Biochemist: The target is a thiamine-binding protein domain-containing protein from a Flavobacteriaceae bacterium. The site is a mostly helical surface with an adjoining loop, and the binder is a nanobody.

Target sequence: MKTSIEITLMPLNDDYKSIIKKFIISLRESNFQILENPLSTQIFGELEPTMLMLIEKINNIFSACDGIMVNLKIVKGNRFHYKPDF

Starting nanobody: QVQLQESGGGLEQAGDSLRLSCAASGLTFSKYIMGWFRQAPGKEREFVAYIFPGGRVTYYTNSVKGRFTISRDNAKNTVYLQMNSLKPEDTAVYYCARVPDYPNLFDISAIDYWGQGTQVTVSS

This is the structural model for those sequences.
Amino acid sequence: MKTSIEITLMPLNDDYKSIIKKFIISLRESNFQILENPLSTQIFGELEPTMLMLIEKINNIFSACDGIMVNLKIVKGNRFHYKPDF
Amino acid sequence: QVQLQESGGGLEQAGDSLRLSCAASGLTFSKYIMGWFRQAPGKEREFVAYIFPGGRVTYYTNSVKGRFTISRDNAKNTVYLQMNSLKPEDTAVYYCARVPDYPNLFDISAIDYWGQGTQVTVSS
């Protein structure tokens, strides 16, 4: 099942840029299609492989950081190539 | 050149335990998802378990949950399958595999390296 996932990290400590940087670098190495923007990162792929990969990355973050919140939006369908038709 | 070699198979009775090992060479082992598959006589090869590079994320087929445990030792380039409470239905050739990437995790045709297999036979 194709899905589009938007992920945002909300660190509760002073060094949030280092944590976000490490996470984004690890996503670039995952071979999923991703879109990076100033507010979030979007990942496109099959639901189960994508969520299993995200569980691994979130485990790594939680092991390295005491205070962080992860926000996920999960949308049905692959929206990587979306553009308006109006 | 990637090579995978399974070992530890044998003949067991129902309820017994057995541990399989898979030694890997020719790869940066710690980067890859590793898995176990099995093929019973007359059946297609089926997924058993995955273990992710960090060793913390595991995924199992329903029929082995709670009985089988996958683990890895990245220093020894070895993946293990601990099989407890064996059942006759577990009789199969067990194969070690390297998963090529995350997006193709559940596509058996995308598996790029297989071991030669080790026979597990469980009698009632």

Structural biologist: Every structure and binding outcome here is computed rather than measured. Numbering runs sequentially along each chain, without an antibody scheme.

Biochemist: Is binding diminished in the R56K/D101W mutant?

Structural biologist: Yes, predicted binding is diminished, so the starting design stays. In CDR2, binder Arg56 hydrogen-bonds to target Asn60; in CDR3, binder Asp101 rests against target Asn31. Lysine offers fewer hydrogen-bonding options and tryptophan adds considerable bulk, but the mutant cannot be placed reliably, and either edit could be responsible.

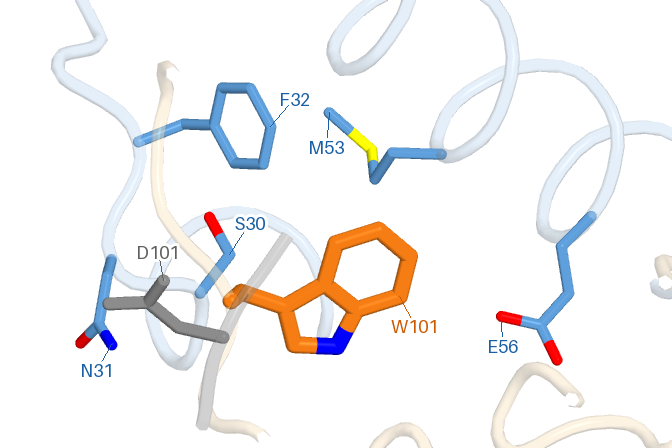
D101W near target Ser30, Asn31 and Phe32, with the old side chain gray, the new one orange and target residues blue. In every panel, a dashed line is a polar contact in that particular model; the text goes by what most predictions agree on, which may be fewer bonds.

Biochemist: What does Y102V/A110K do to affinity?

Structural biologist: It raises predicted affinity, and both edits carry forward. Binder Tyr102 touches target Ser30, Phe32 and Met53 and hydrogen-bonds to Glu56; valine keeps only Phe32. Binder position 110 makes no stable contact either way. Elsewhere, binder Phe52 gains target Met53 and binder Arg56 gains target Asn59, while binder Asp101, Leu105 and Phe106 each lose a contact. Perhaps the smaller valine lets CDR2 settle closer, but the two edits' effects cannot be separated.

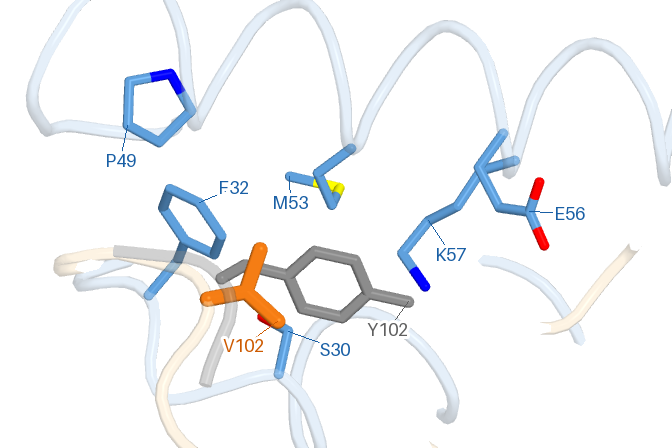
Y102V beside target Ser30, Phe32, Met53 and Glu56.

Biochemist: Does G54L outperform the best design so far?

Structural biologist: No, it is predicted to underperform badly, and glycine stays. Binder Gly54 hydrogen-bonds through its backbone to target Glu56, while the mutant has no dependable bound arrangement. Leucine is bulkier and restricts the backbone more, which may be hard to accommodate with these particular neighbors.

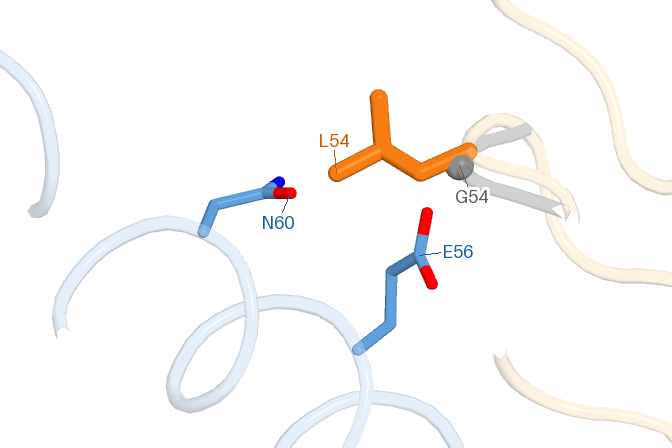
G54L laid onto the earlier design's pose, near target Glu56 and Asn60.

Biochemist: Up, down or flat: where does V102Y/P103S take binding?

Structural biologist: Far down in the prediction, so neither edit is kept. Binder Val102 and Pro103 both lean on target Phe32, and the proline also meets target Asn31. The mutant's contacts are uncertain. Since tyrosine fits in the starting design, I suspect the loss of proline's rigid ring, though this pair does not isolate it.

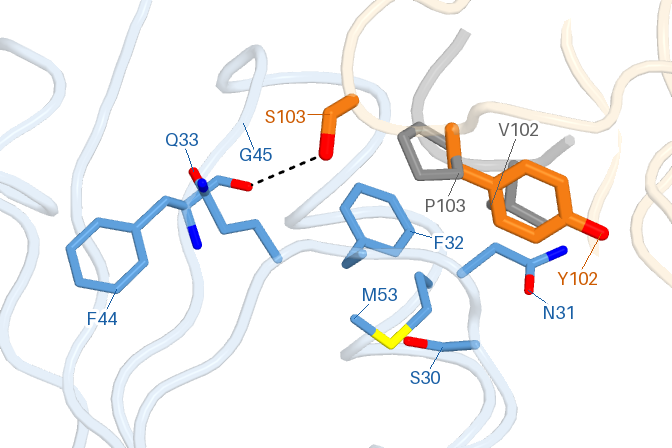
V102Y/P103S near target Ser30, Asn31, Phe32 and Met53.

Biochemist: Does F52S/F106I weaken binding?

Structural biologist: Yes, modelled binding is much weaker, and both phenylalanines stay. Binder Phe52 lies against target Leu52, Met53 and Glu56, and binder Phe106 against target Pro49. No convincing complex emerges for the mutant. Removing two aromatic rings plausibly leaves this largely nonpolar patch of helix poorly covered.

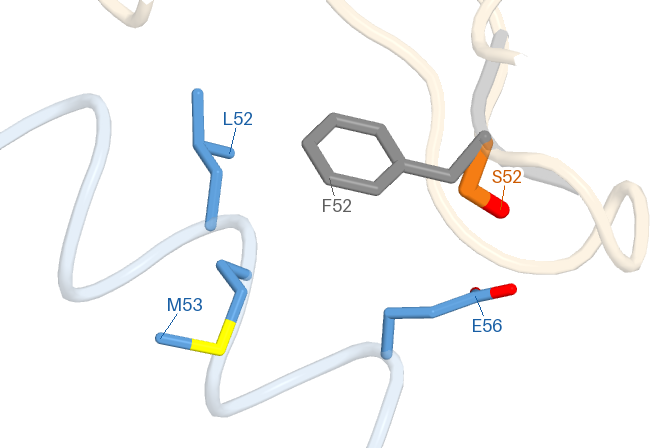
F52S superimposed on the earlier design's pose, with target Leu52, Met53 and Glu56.

Biochemist: How does affinity respond to D101Y/L105R?

Structural biologist: Computed affinity falls steeply, and the pair is dropped. Binder Asp101 only grazes target Asn31, while binder Leu105 sits against target Pro49. The new side chains cannot be located with confidence. Tyrosine adds bulk and arginine brings charge to a nonpolar contact; either might hurt.

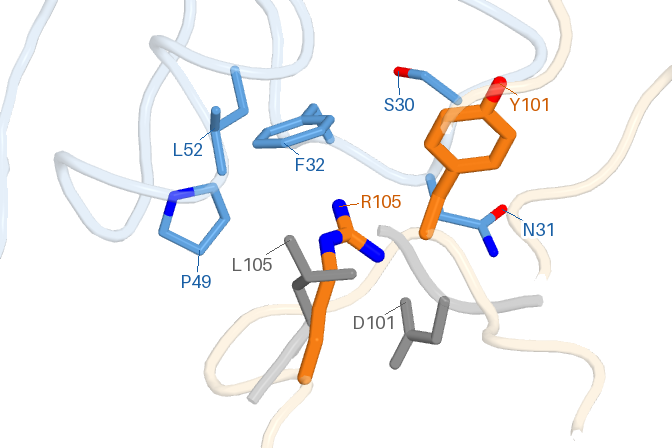
D101Y/L105R laid onto the earlier design's pose, near target Asn31, Phe32, Pro49 and Leu52.

Biochemist: Is it fair to say F52M beats the best design so far?

Structural biologist: No, it is predicted to bind far worse and is set aside. The contacts of binder Phe52 with target Leu52, Met53 and Glu56 give way to an uncertain placement. Methionine is hydrophobic too, so this single edit suggests that greasiness is insufficient and the flat, rigid ring matters.

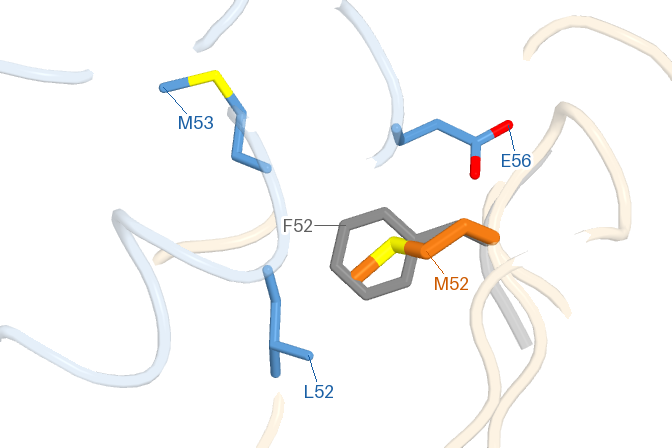
F52M beside target Leu52, Met53 and Glu56.

Biochemist: Is binding up, down or flat with D101R/P103W?

Structural biologist: Sharply down, as computed, so both edits are discarded. Binder Asp101 skims target Asn31, and binder Pro103 fits against target Asn31 and Phe32. The mutant gives no trustworthy contacts. Two large side chains may crowd that target loop, and losing proline may also loosen CDR3.

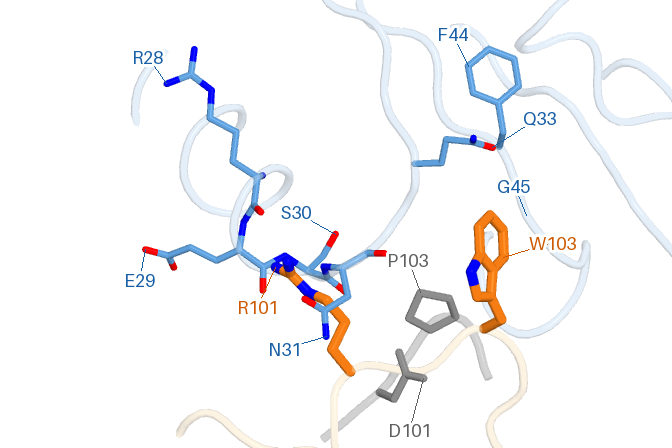
D101R/P103W overlaid on the earlier design's pose, near target Glu29, Ser30, Asn31 and Gln33.

Biochemist: Is binding reduced with F52Y/P53V?

Structural biologist: Yes, predicted binding is greatly reduced, and neither edit stays. Binder Phe52 covers target Leu52, Met53 and Glu56, whereas binder Pro53 hardly reaches that glutamate. The mutant's position is unresolved. Tyrosine's hydroxyl might be awkward to bury, or replacing proline might reshape CDR2.

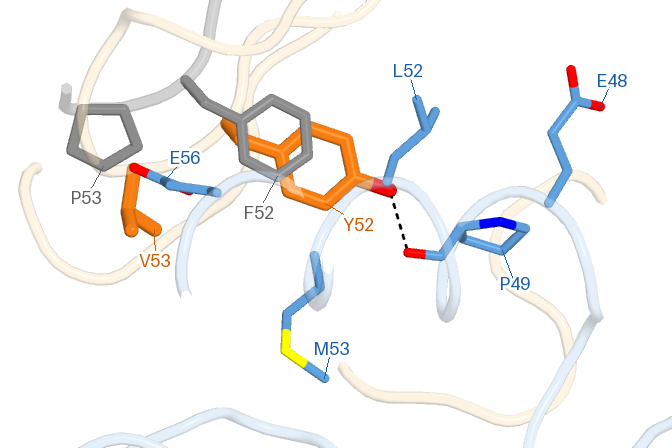
F52Y/P53V with target Pro49, Leu52, Met53 and Glu56.

Biochemist: What happens to affinity with Y59L/V102L?

Structural biologist: It is expected to drop, so the best design so far is unchanged. Binder Tyr59 contacts target Leu52, and binder Val102 contacts target Phe32. Neither leucine can be placed reliably. Both are nonpolar, so altered shape at one or both positions is a plausible cause.

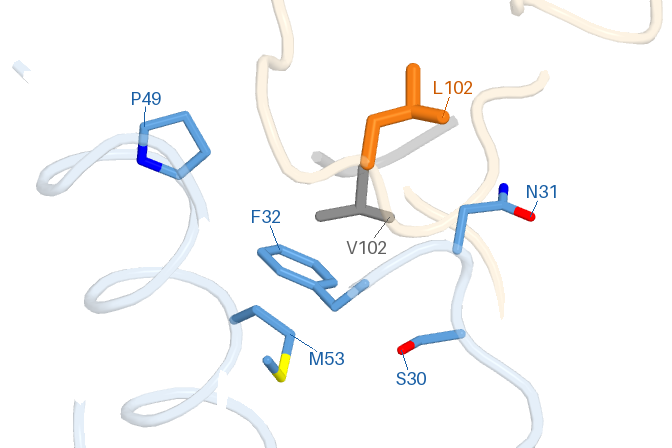
V102L near target Ser30, Phe32 and Met53.

Biochemist: Would D101S/P103T bind better than the best design so far?

Structural biologist: No, far worse by prediction, and it is not retained. Binder Asp101 has only a glancing contact with target Asn31, while binder Pro103 engages target Asn31 and Phe32. The mutant has no clear docking arrangement. These replacements are small, so lost proline shape seems likelier than crowding, although the aspartate edit could contribute.

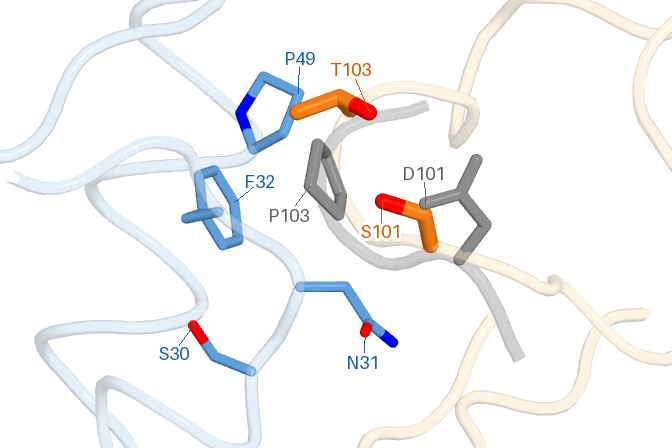
D101S/P103T beside target Ser30, Asn31 and Phe32.

Biochemist: Up, down or flat for L105R alone?

Structural biologist: Predicted binding goes far down, so leucine stays. Binder Leu105 meets the nonpolar ring of target Pro49, and with arginine no credible complex appears. This edit is damaging even without D101Y, probably because a long, charged side chain suits that contact poorly.

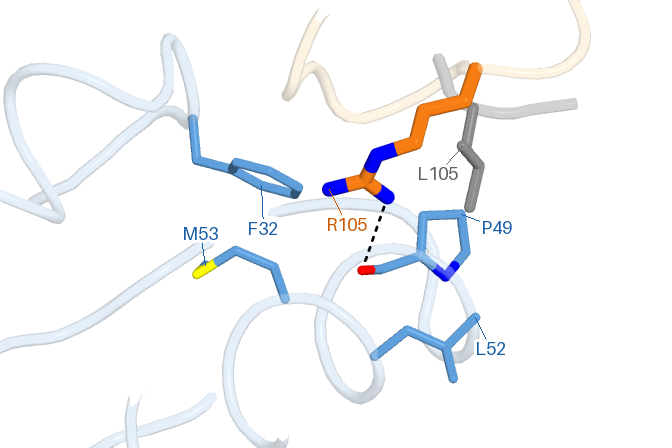
L105R near target Phe32, Pro49, Leu52 and Met53.

Biochemist: Does P103V diminish binding?

Structural biologist: Yes, severely in the prediction, and proline stays. Binder Pro103 nestles against target Asn31 and Phe32; valine's contacts cannot be established. Valine is nonpolar and similar in size, so I infer that proline's ring and backbone constraint matter. That also fits the mutants carrying serine, threonine or tryptophan here.

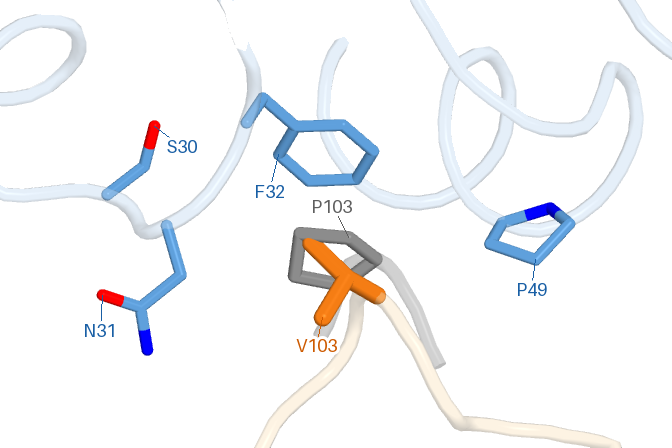
P103V beside target Asn31, Phe32 and Pro49.

Biochemist: What does I33V/R56Y do to affinity?

Structural biologist: It raises computed affinity, and both edits carry forward. Going in, binder Arg56 touches target Asn59 and hydrogen-bonds to Ser63. Tyrosine preserves both, lies against target Glu56 and Asn60, and adds a backbone hydrogen bond to Glu56. Binder Val57 gains a backbone bond to that same glutamate, and binder Tyr59 and Phe106 pick up packing against target Glu48.

The ring may seat CDR2 better along the helix while its hydroxyl supplies a polar contact. Binder position 33, in CDR1, has no persistent target contact before or after, but an indirect contribution remains possible.

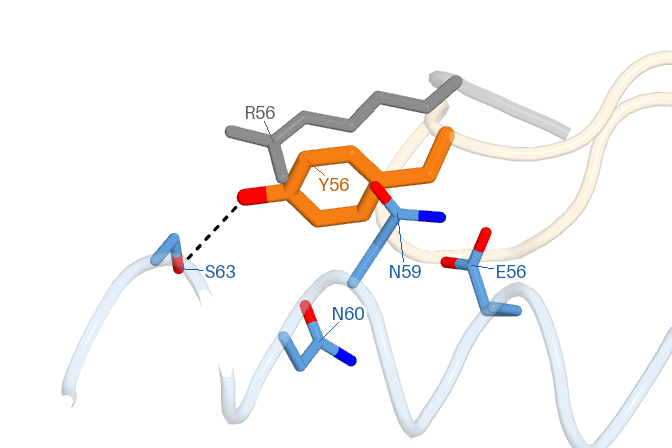
R56Y with target Glu56, Asn59, Asn60 and Ser63.

Biochemist: Does Y56R/L105F improve on the best design so far?

Structural biologist: No, its modelled binding is far poorer, and both edits are dropped. It replaces binder Tyr56, which spans target Glu56, Asn59, Asn60 and Ser63, and enlarges binder Leu105 beside target Pro49. The resulting placement is unreliable. Arginine may surrender the ring's packing, and phenylalanine may fit poorly, but their shares are unknown.

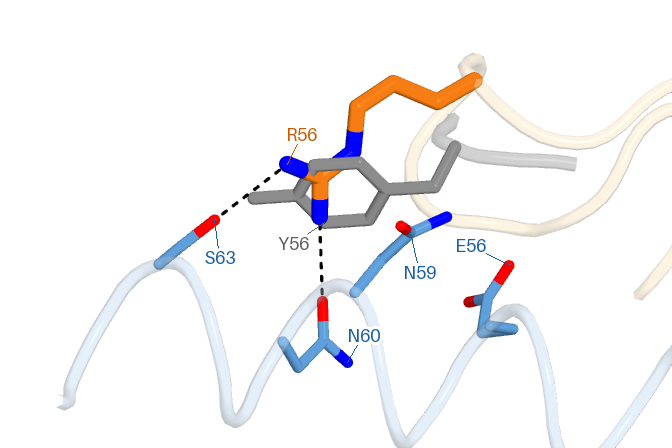
Y56R near target Glu56, Asn59, Asn60 and Ser63.

Biochemist: Up, down or flat: how does G54L affect binding with binder Val33 and Tyr56 present?

Structural biologist: Up, by prediction, and it is kept. Binder Leu54 retains glycine's backbone hydrogen bond to target Glu56 and adds packing against target Glu56 and Asn60. The same edit is strongly unfavorable without I33V/R56Y, so its effect depends on that background. Perhaps that pair positions CDR2 so that leucine has room against the helix.

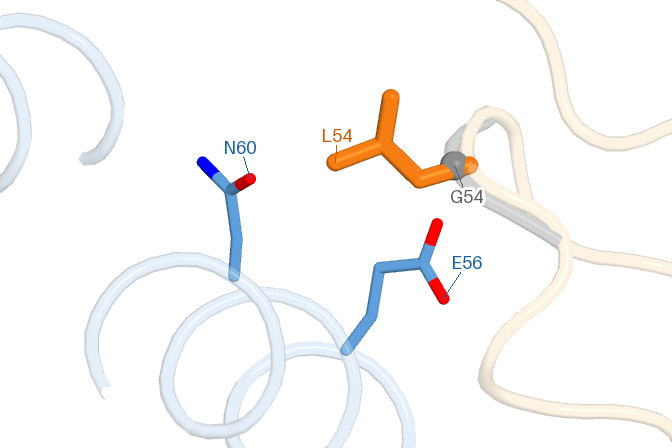
G54L beside target Glu56 and Asn60.

Biochemist: Which design is best overall?

Structural biologist: The one carrying I33V/G54L/R56Y/Y102V/A110K. It is predicted to bind far better than the start, with moderate confidence in its modelled interface.

Final sequence: QVQLQESGGGLEQAGDSLRLSCAASGLTFSKYVMGWFRQAPGKEREFVAYIFPLGYVTYYTNSVKGRFTISRDNAKNTVYLQMNSLKPEDTAVYYCARVPDVPNLFDISKIDYWGQGTQVTVSS

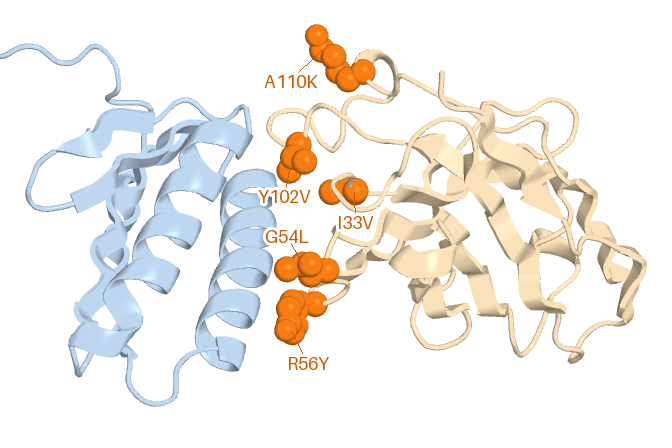
The whole final complex, with the target pale blue, the binder pale orange and side chains that differ from the start as orange spheres.

Biochemist: So what does this target want from a binder?

Structural biologist: The predictions favor a CDR2 whose backbone, at binder positions 54 to 57, hydrogen-bonds to target Glu56. Around that, they favor binder Phe52 over target Leu52 and Met53, and binder Tyr56 reaching along the helix to target Ser63. Leucine at binder position 54 adds packing, but is favored only with I33V/R56Y in place. Binder Val57 and Tyr59 also cover target Leu52, with the tyrosine hydrogen-bonding to target Glu48.

In CDR3, they favor the binder's compact Val102 and rigid Pro103 against target Phe32, and its nonpolar Leu105 and Phe106 against target Pro49. The clearest things to avoid are a flexible replacement for binder Phe52, loss of binder Pro103 and arginine at binder position 105. Most other preferences rest on paired edits and are less certain.